# Mutating an antibody Fv against a MoaD/ThiS family protein

The target, a MoaD/ThiS family protein: MARVRFLGLVRDWMRCSSLEADADSLREILRAMREKGGWRLEEKAFRNGDRPIPEMEFLVNGHNVRFLQGVDTALKPEDEVVVFLHRSWAEVPFM

The starting Fv, with VH and VL each numbered sequentially: VH: QVQLVQSGAEVKKPGSSVKVSCKASGGTSRGFFIHWVRQAPGQGLEWIGRILPIFDFTNYNQKFKGRATITADKSTSTAYMELSSLRSEDTAVYYCARSDVLNVTPMDYWGQGTLVTVSS VL: QIQLTQSPSSLSASVGDRVTITCSASSSVYRSYWYQQKPGKAPKAWIYYTSNLASGVPSRFSGSGSGTDYTLTISSLQPEDFATYYCQQTYGSEETFGGGTKVEIK

Predicted structure:
Amino acid sequence: MARVRFLGLVRDWMRCSSLEADADSLREILRAMREKGGWRLEEKAFRNGDRPIPEMEFLVNGHNVRFLQGVDTALKPEDEVVVFLHRSWAEVPFM
Amino acid sequence: QVQLVQSGAEVKKPGSSVKVSCKASGGTSRGFFIHWVRQAPGQGLEWIGRILPIFDFTNYNQKFKGRATITADKSTSTAYMELSSLRSEDTAVYYCARSDVLNVTPMDYWGQGTLVTVSS
Amino acid sequence: QIQLTQSPSSLSASVGDRVTITCSASSSVYRSYWYQQKPGKAPKAWIYYTSNLASGVPSRFSGSGSGTDYTLTISSLQPEDFATYYCQQTYGSEETFGGGTKVEIK
């Protein structure tokens, strides 16, 4: 099963730090997130049905899906997905 | 300009610990992974682990789990790698390197390396 | 954790030769990365996303591959290409380097 880790505000919105999902693509991970997070997560994190807000970032095995196939990125059983929000970070590194 | 500056060389006895620092400066307001990679004399590169300091999120090479601890101090923009229960085969140059989380760069900036020698 | 088999471990070739270095993973990966290292120096990023050249890398270098099999090719070897080349890949939450290929100019 793929392992999904939630960081920062996404962790707060999901009310858990992780989940495991039997998913063949990132799109199925998004569905699992919406099912577990419910309407409150959907209100904060999704737009126009099932599209994640632009600030939401997804790493599959450390690769940002923007440089893969986006929500159609294929997943393998031991893949790790990391989900967090991109906001303006501090000028100083690490912050 | 992005810079990673590491602490100086160390000589250690077997069974002790070492903590190497990596101070980051420059760059954008985007997040980075800081990786730790070592290279024993005449050998290849070996990945130890990484940290995403903004979230204190770490991942380790399973070989080093239990011995390596990677941390960061956000106020000083400094990452640390501590390796415990040292043995002679831990003698290596230890590098820190960064990768950009959003643009998915390779490890594109490397520290100068820190030689750790473990000898009795 | 995956195993990476990098081949050959070393080679010696003449200026102008075409050189190919291979990296085979024990499981399918999304992208491959390559680093060049000269003696006494830290590695430098060389090829990213399988086929993109890092800044400053000469156009005689190329990368290709998919799934488990990836290559770095030098179309016309130059004296400054003497170095050790490492592939790097990810699987799960871990990153792995290949064993390296030392390229010597004859």

All structures and binding outcomes here are computational estimates, and none has been measured.

## VH F55Y, VH V101H and VL G92S

Q: VH F55 rests on target L7, G8 and F84, VH V101 meets L59 and F84, and the VL G92 backbone hydrogen-bonds to N61. Do these mutations make a weaker binder?

A: Yes, a far weaker one is predicted, with no reliable pose. Added polarity may suit the hydrophobic patch poorly, but no single mutation can be blamed.

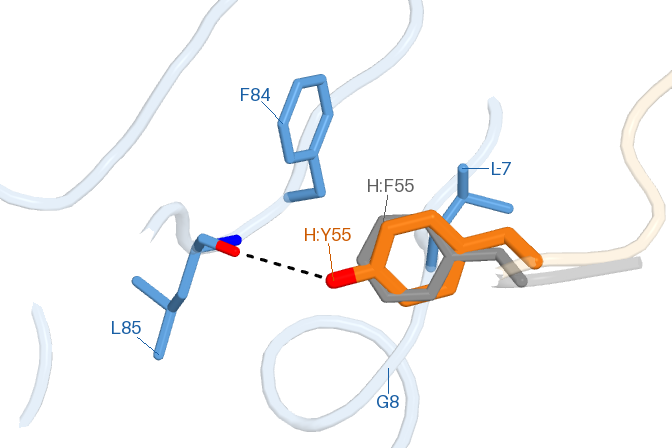
VH F55Y by target L7, G8, F84 and L85, with the old side chain gray, the new orange and the target blue. Each close-up shows one of several predicted models, with close polar atoms joined by dashes; some don't hold up in repeat predictions, and the text doesn't count them.

## VH I34T

Q: VH I34 contacts target F94. Would threonine compromise the hold?

A: Yes, severely, the prediction says. No dependable pose emerges; a polar residue here may unsettle the packing beneath CDR-H1.

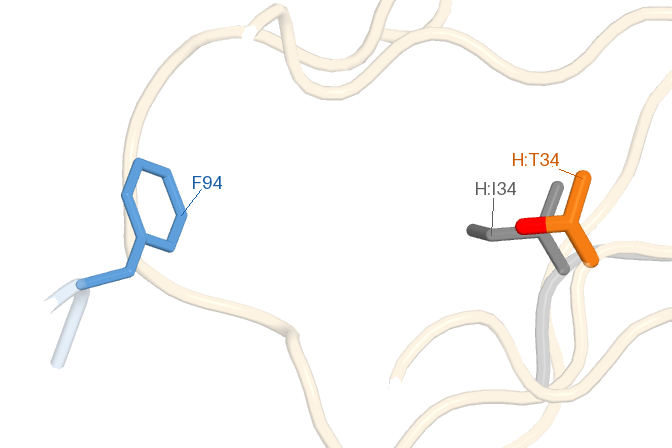
VH I34T by target F94.

## VL R31F

Q: VL R31, in CDR-L1, hydrogen-bonds to the backbone of target F67. Would phenylalanine tighten or loosen the grip?

A: Tighten it greatly, by prediction. The ring lies against target H63 and L68, which plausibly prefer it to a charge, while VL Y30 and Y91 gain hydrogen bonds to target N61. This mutant becomes the parent sequence.

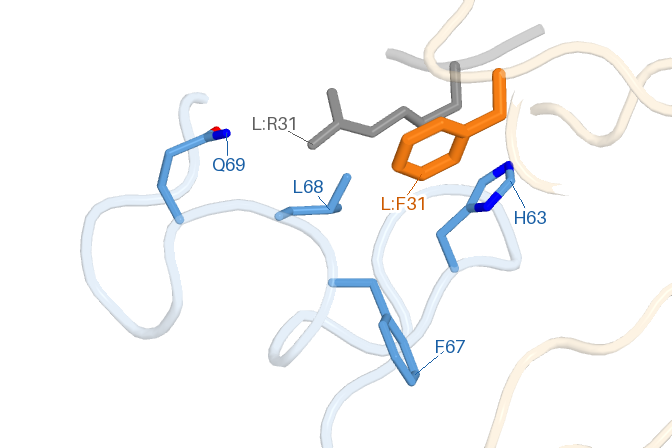
VL R31F by target H63, F67 and L68.

## VH L102F, VL Y33R and VL T90Y

Q: VH L102 touches target E57, F84, H86 and W89, VL Y33 hydrogen-bonds to H63, and VL T90 meets G62 and H63. Is this mutant a weaker binder?

A: Yes, it is computed to be much weaker, without a trustworthy pose. Crowding is possible, but the causes cannot be separated.

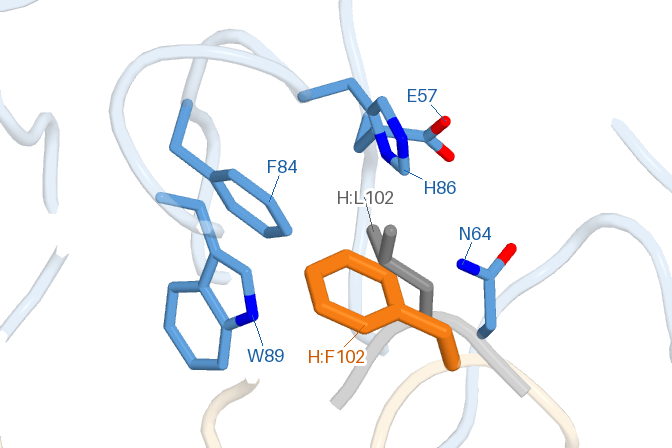
VH L102F by target E57, F84, H86 and W89.

## VH V101A

Q: VH V101, in CDR-H3, covers target L59 and F84. Would alanine compromise the hold?

A: Yes, the expected loss is large. Alanine only grazes L59 and misses F84, probably leaving this hydrophobic patch underfilled.

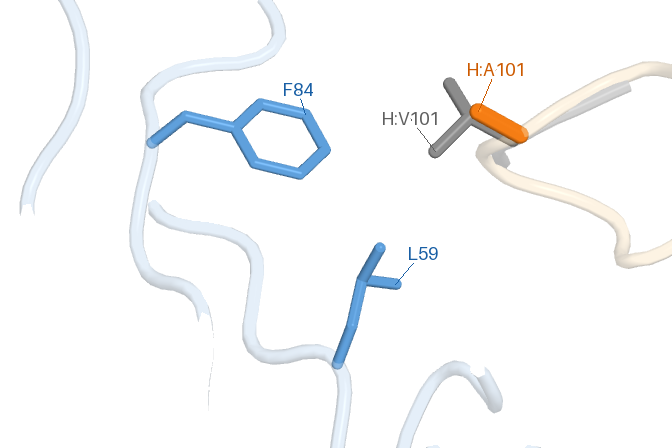
VH V101A by target L59 and F84.

## VH L52F, VH N103D and VL Y30S

Q: VH L52 has no lasting contact, VH N103 brushes target F67, and VL Y30 hydrogen-bonds to target N61 while touching H63 and L68. Does the grip tighten or loosen?

A: The modelled grip loosens sharply. With no reliable pose, contacts cannot explain why.

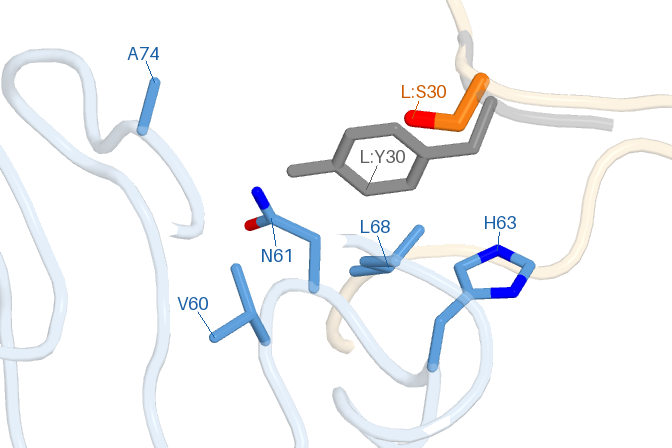
VL Y30S, laid onto the parent sequence's pose, by target N61, H63 and L68.

## VH F57A

Q: VH F57, in CDR-H2, lies across target R5, L7 and V82. Might alanine make a weaker binder?

A: Yes, far weaker in the prediction. Alanine just reaches R5 and L7, suggesting that these strands need a large side chain to cover them.

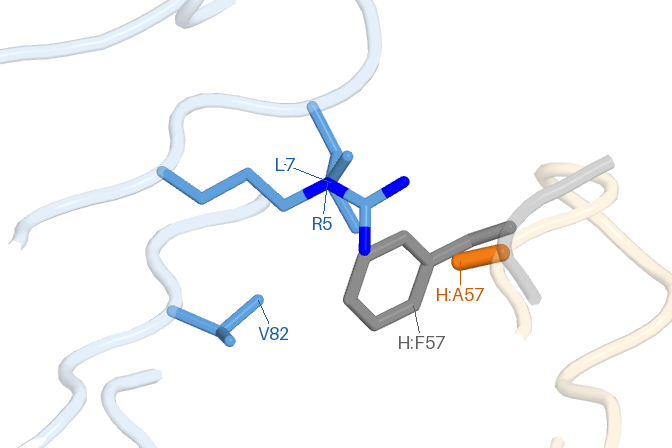
VH F57A by target R5, L7 and V82.

## VH L102H, VH P106V and VL Y30S

Q: VH L102 sits among target E57, F84, H86 and W89, VH P106 makes no regular contact, and VL Y30 meets target N61, H63 and L68. Would these mutations compromise the hold?

A: Yes, the computed hold suffers badly. Histidine hydrogen-bonds to E57 and keeps H86 but leaves F84 and W89, while valine and serine make no stable contact. Lost hydrophobic packing may contribute, though it is not isolated.

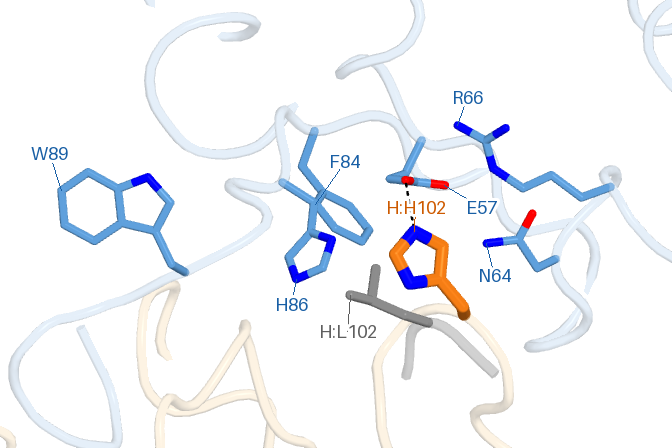
VH L102H by target E57, F84, H86 and W89.

## VH N103I

Q: VH N103 skims target F67. Would isoleucine tighten or loosen the grip?

A: Neither, the prediction suggests. Isoleucine also only skims F67, probably burying little. The parent sequence keeps asparagine.

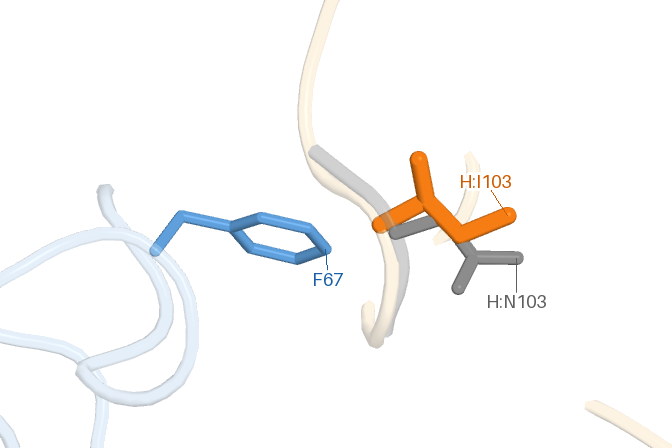
VH N103I by target F67.

## VH L102T, VH N103L and VL Y30F

Q: VH L102 packs around target F84 and H86, VH N103 borders F67, and VL Y30 hydrogen-bonds to N61. Is this mutant weaker?

A: Yes, predicted binding falls steeply. Threonine merely brushes target N64 and F67, leucine settles on F67, and phenylalanine meets V60 and L68 without the N61 bond. The lost contacts may together outweigh the new ones.

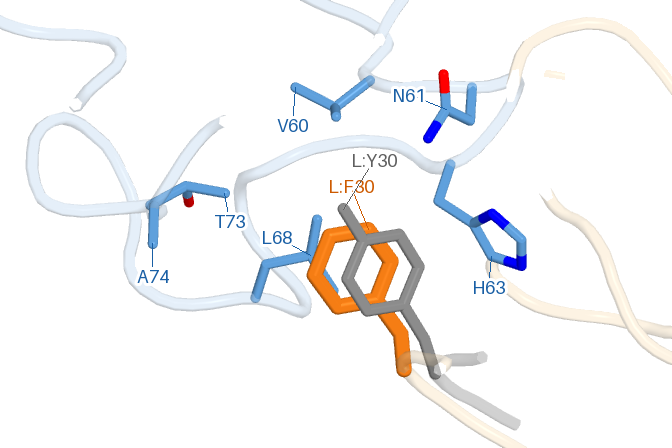
VL Y30F by target V60, N61, H63 and L68.

## VL Y30W

Q: VL Y30 bonds to target N61 and leans on H63 and L68. Would tryptophan compromise the hold?

A: Yes, a large loss is predicted. Tryptophan touches target V60, H63 and L68 but drops the N61 bond, and VH L102 loses its backbone bond to target N64. The bulkier ring may displace neighbouring loops.

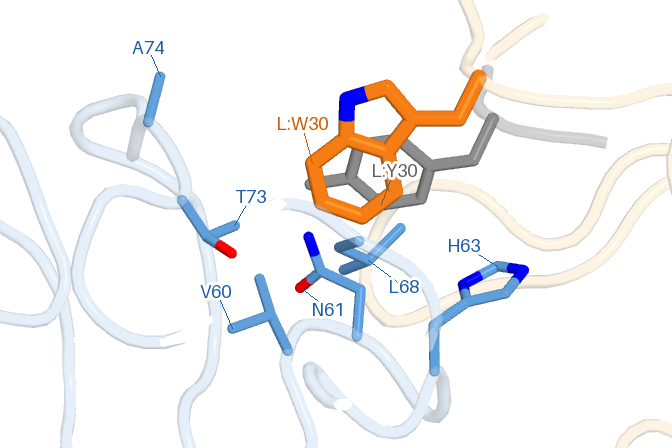
VL Y30W by target V60, N61, H63 and L68.

## VH F55P

Q: VH F55, in CDR-H2, covers target L7, G8 and F84. Would proline tighten or loosen the grip?

A: Loosen it greatly, as modelled. Proline keeps L7 and F84 but loses G8. It offers less surface and may distort the loop.

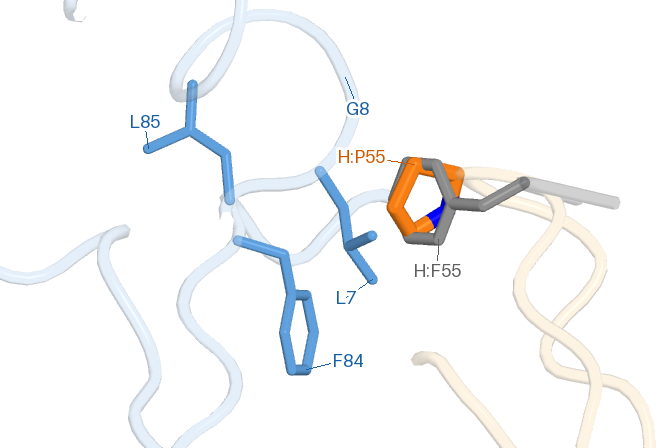
VH F55P by target L7, G8 and F84.

## VH I54V, VH P106V and VL Y30S

Q: VH I54 touches target W89, VH P106 lacks a steady partner, and VL Y30 engages target N61, H63 and L68. Do these mutations make a weaker binder?

A: Not weaker; predicted stronger, in fact. VH V54 keeps W89, while VH V106 and VL S30 make no lasting contact. The pose shifts, bringing VH F33 onto target L59 and G62 and letting VH N59 hydrogen-bond to target E80.

The new seating may explain the gain. VH P106V and VL Y30S also appear in a much poorer mutant, so context seems to matter. All three mutations enter the parent sequence.

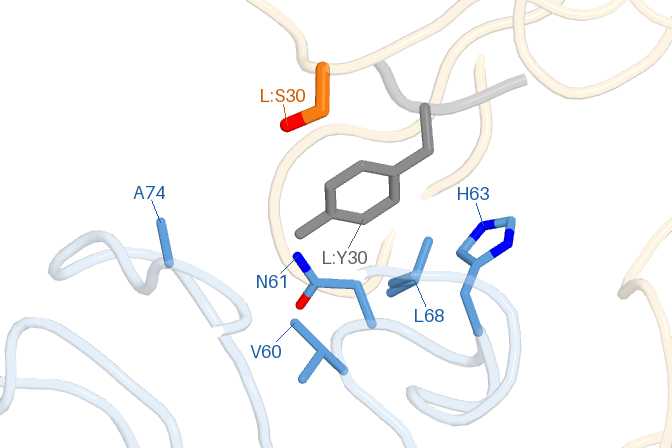
VL Y30S by target N61, H63 and L68.

## VL F31N

Q: VL F31 now rests on target H63. Would asparagine compromise the hold?

A: Unlikely; the predicted hold stays about the same, though asparagine only grazes target L68. Perhaps the ring matters less in this pose, or removing arginine explains part of the earlier gain. The parent sequence keeps phenylalanine.

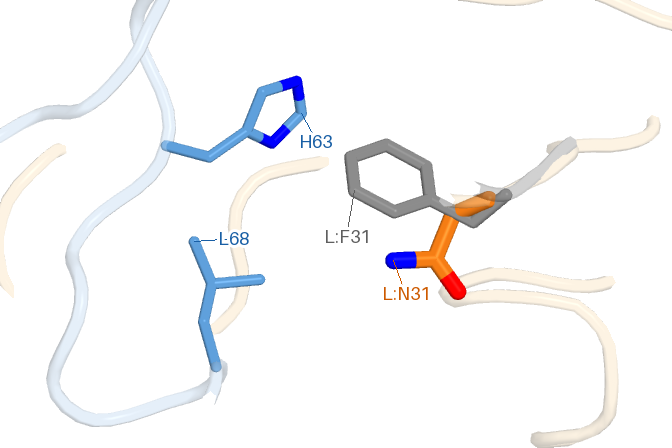
VL F31N by target H63 and L68.

## VH R50H

Q: VH R50, in CDR-H2, lightly touches target N61 and G62. Would histidine tighten or loosen the grip?

A: Loosen it, and the computed drop is large. Histidine makes no stable contact, VH F33 leaves target G62, and VH N59 loses its bond to target E80. Arginine may help position these neighbours.

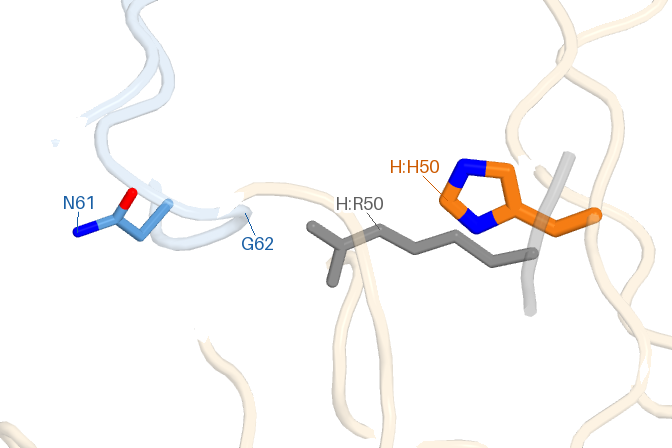
VH R50H by target N61 and G62.

## VH G31Y

Q: VH G31, in CDR-H1, scarcely reaches target W89. Might tyrosine make a weaker binder?

A: No, a stronger one is predicted. Tyrosine packs against target F84 and H86 and hydrogen-bonds to the R87 backbone, apparently filling space that glycine leaves empty. This mutant becomes the parent sequence.

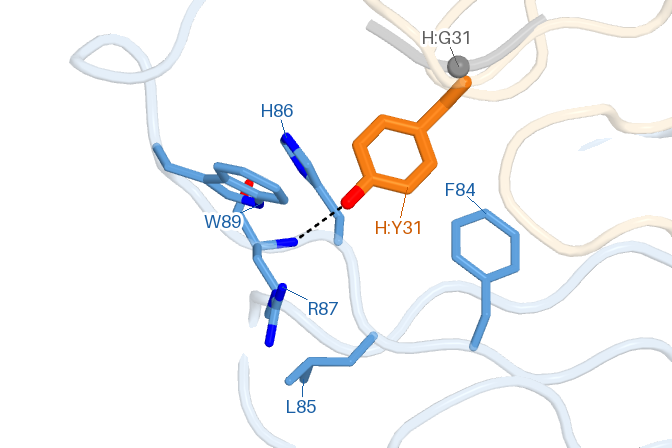
VH G31Y by target F84, H86, R87 and W89.

## VH Y31S, VH V101L and VL G92P

Q: VH Y31 engages target F84, H86 and R87, VH V101 covers L59 and F84, and the VL G92 backbone bonds to N61. Would these mutations compromise the hold?

A: Yes, heavily, by prediction. The pose shifts: serine makes only glancing contacts, leucine trades target L59 for H86, and proline loses the N61 bond. Any of these could contribute.

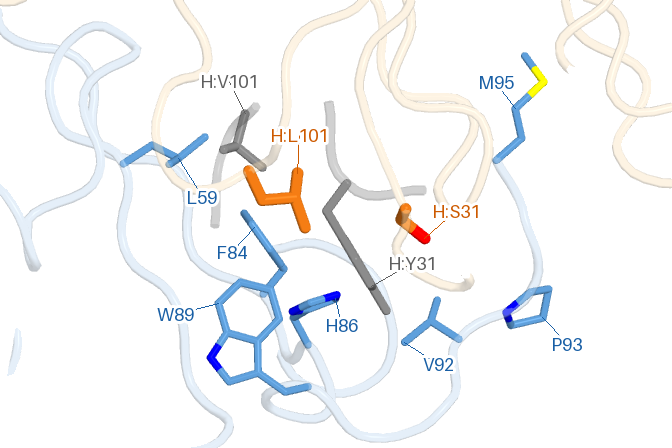
VH Y31S and VH V101L by target L59, F84, H86 and W89.

## What this target wants

The best design carries VH G31Y, I54V and P106V with VL Y30S and R31F. It is predicted to bind far better than the start, through a confidently modelled interface.

Its sequence: VH: QVQLVQSGAEVKKPGSSVKVSCKASGGTSRYFFIHWVRQAPGQGLEWIGRILPVFDFTNYNQKFKGRATITADKSTSTAYMELSSLRSEDTAVYYCARSDVLNVTVMDYWGQGTLVTVSS VL: QIQLTQSPSSLSASVGDRVTITCSASSSVSFSYWYQQKPGKAPKAWIYYTSNLASGVPSRFSGSGSGTDYTLTISSLQPEDFATYYCQQTYGSEETFGGGTKVEIK

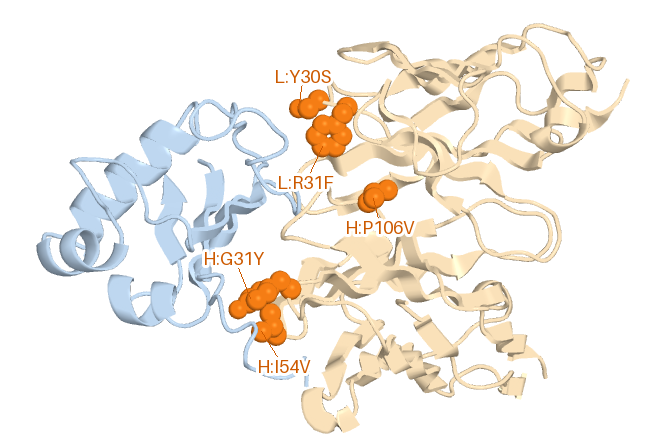
The final complex, with the target pale blue, the binder pale orange and the mutated side chains as orange spheres.

The predictions favor hydrophobic cover over target L7, L59, V82, F84 and H86: phenylalanines at VH 55 and 57, valine at VH 101, leucine at VH 102, and a tyrosine at VH 31 that also bonds to the target backbone. They also favor keeping VH I34 and R50, possibly as structural support.

Around target H63 and L68, the favored design places aromatic VL F31, Y33 and Y49, though asparagine serves about as well at VL 31. Hydrogen bonds link VL G92 to target N61 and VH N59 to target E80. Serine at VL 30 is favored only in combination with VH V54 and V106.

The predictions disfavor alanine at VH 57 or 101, proline at VH 55 and tryptophan at VL 30. Every mutant replacing VH L102 also fares poorly, although each carries other mutations.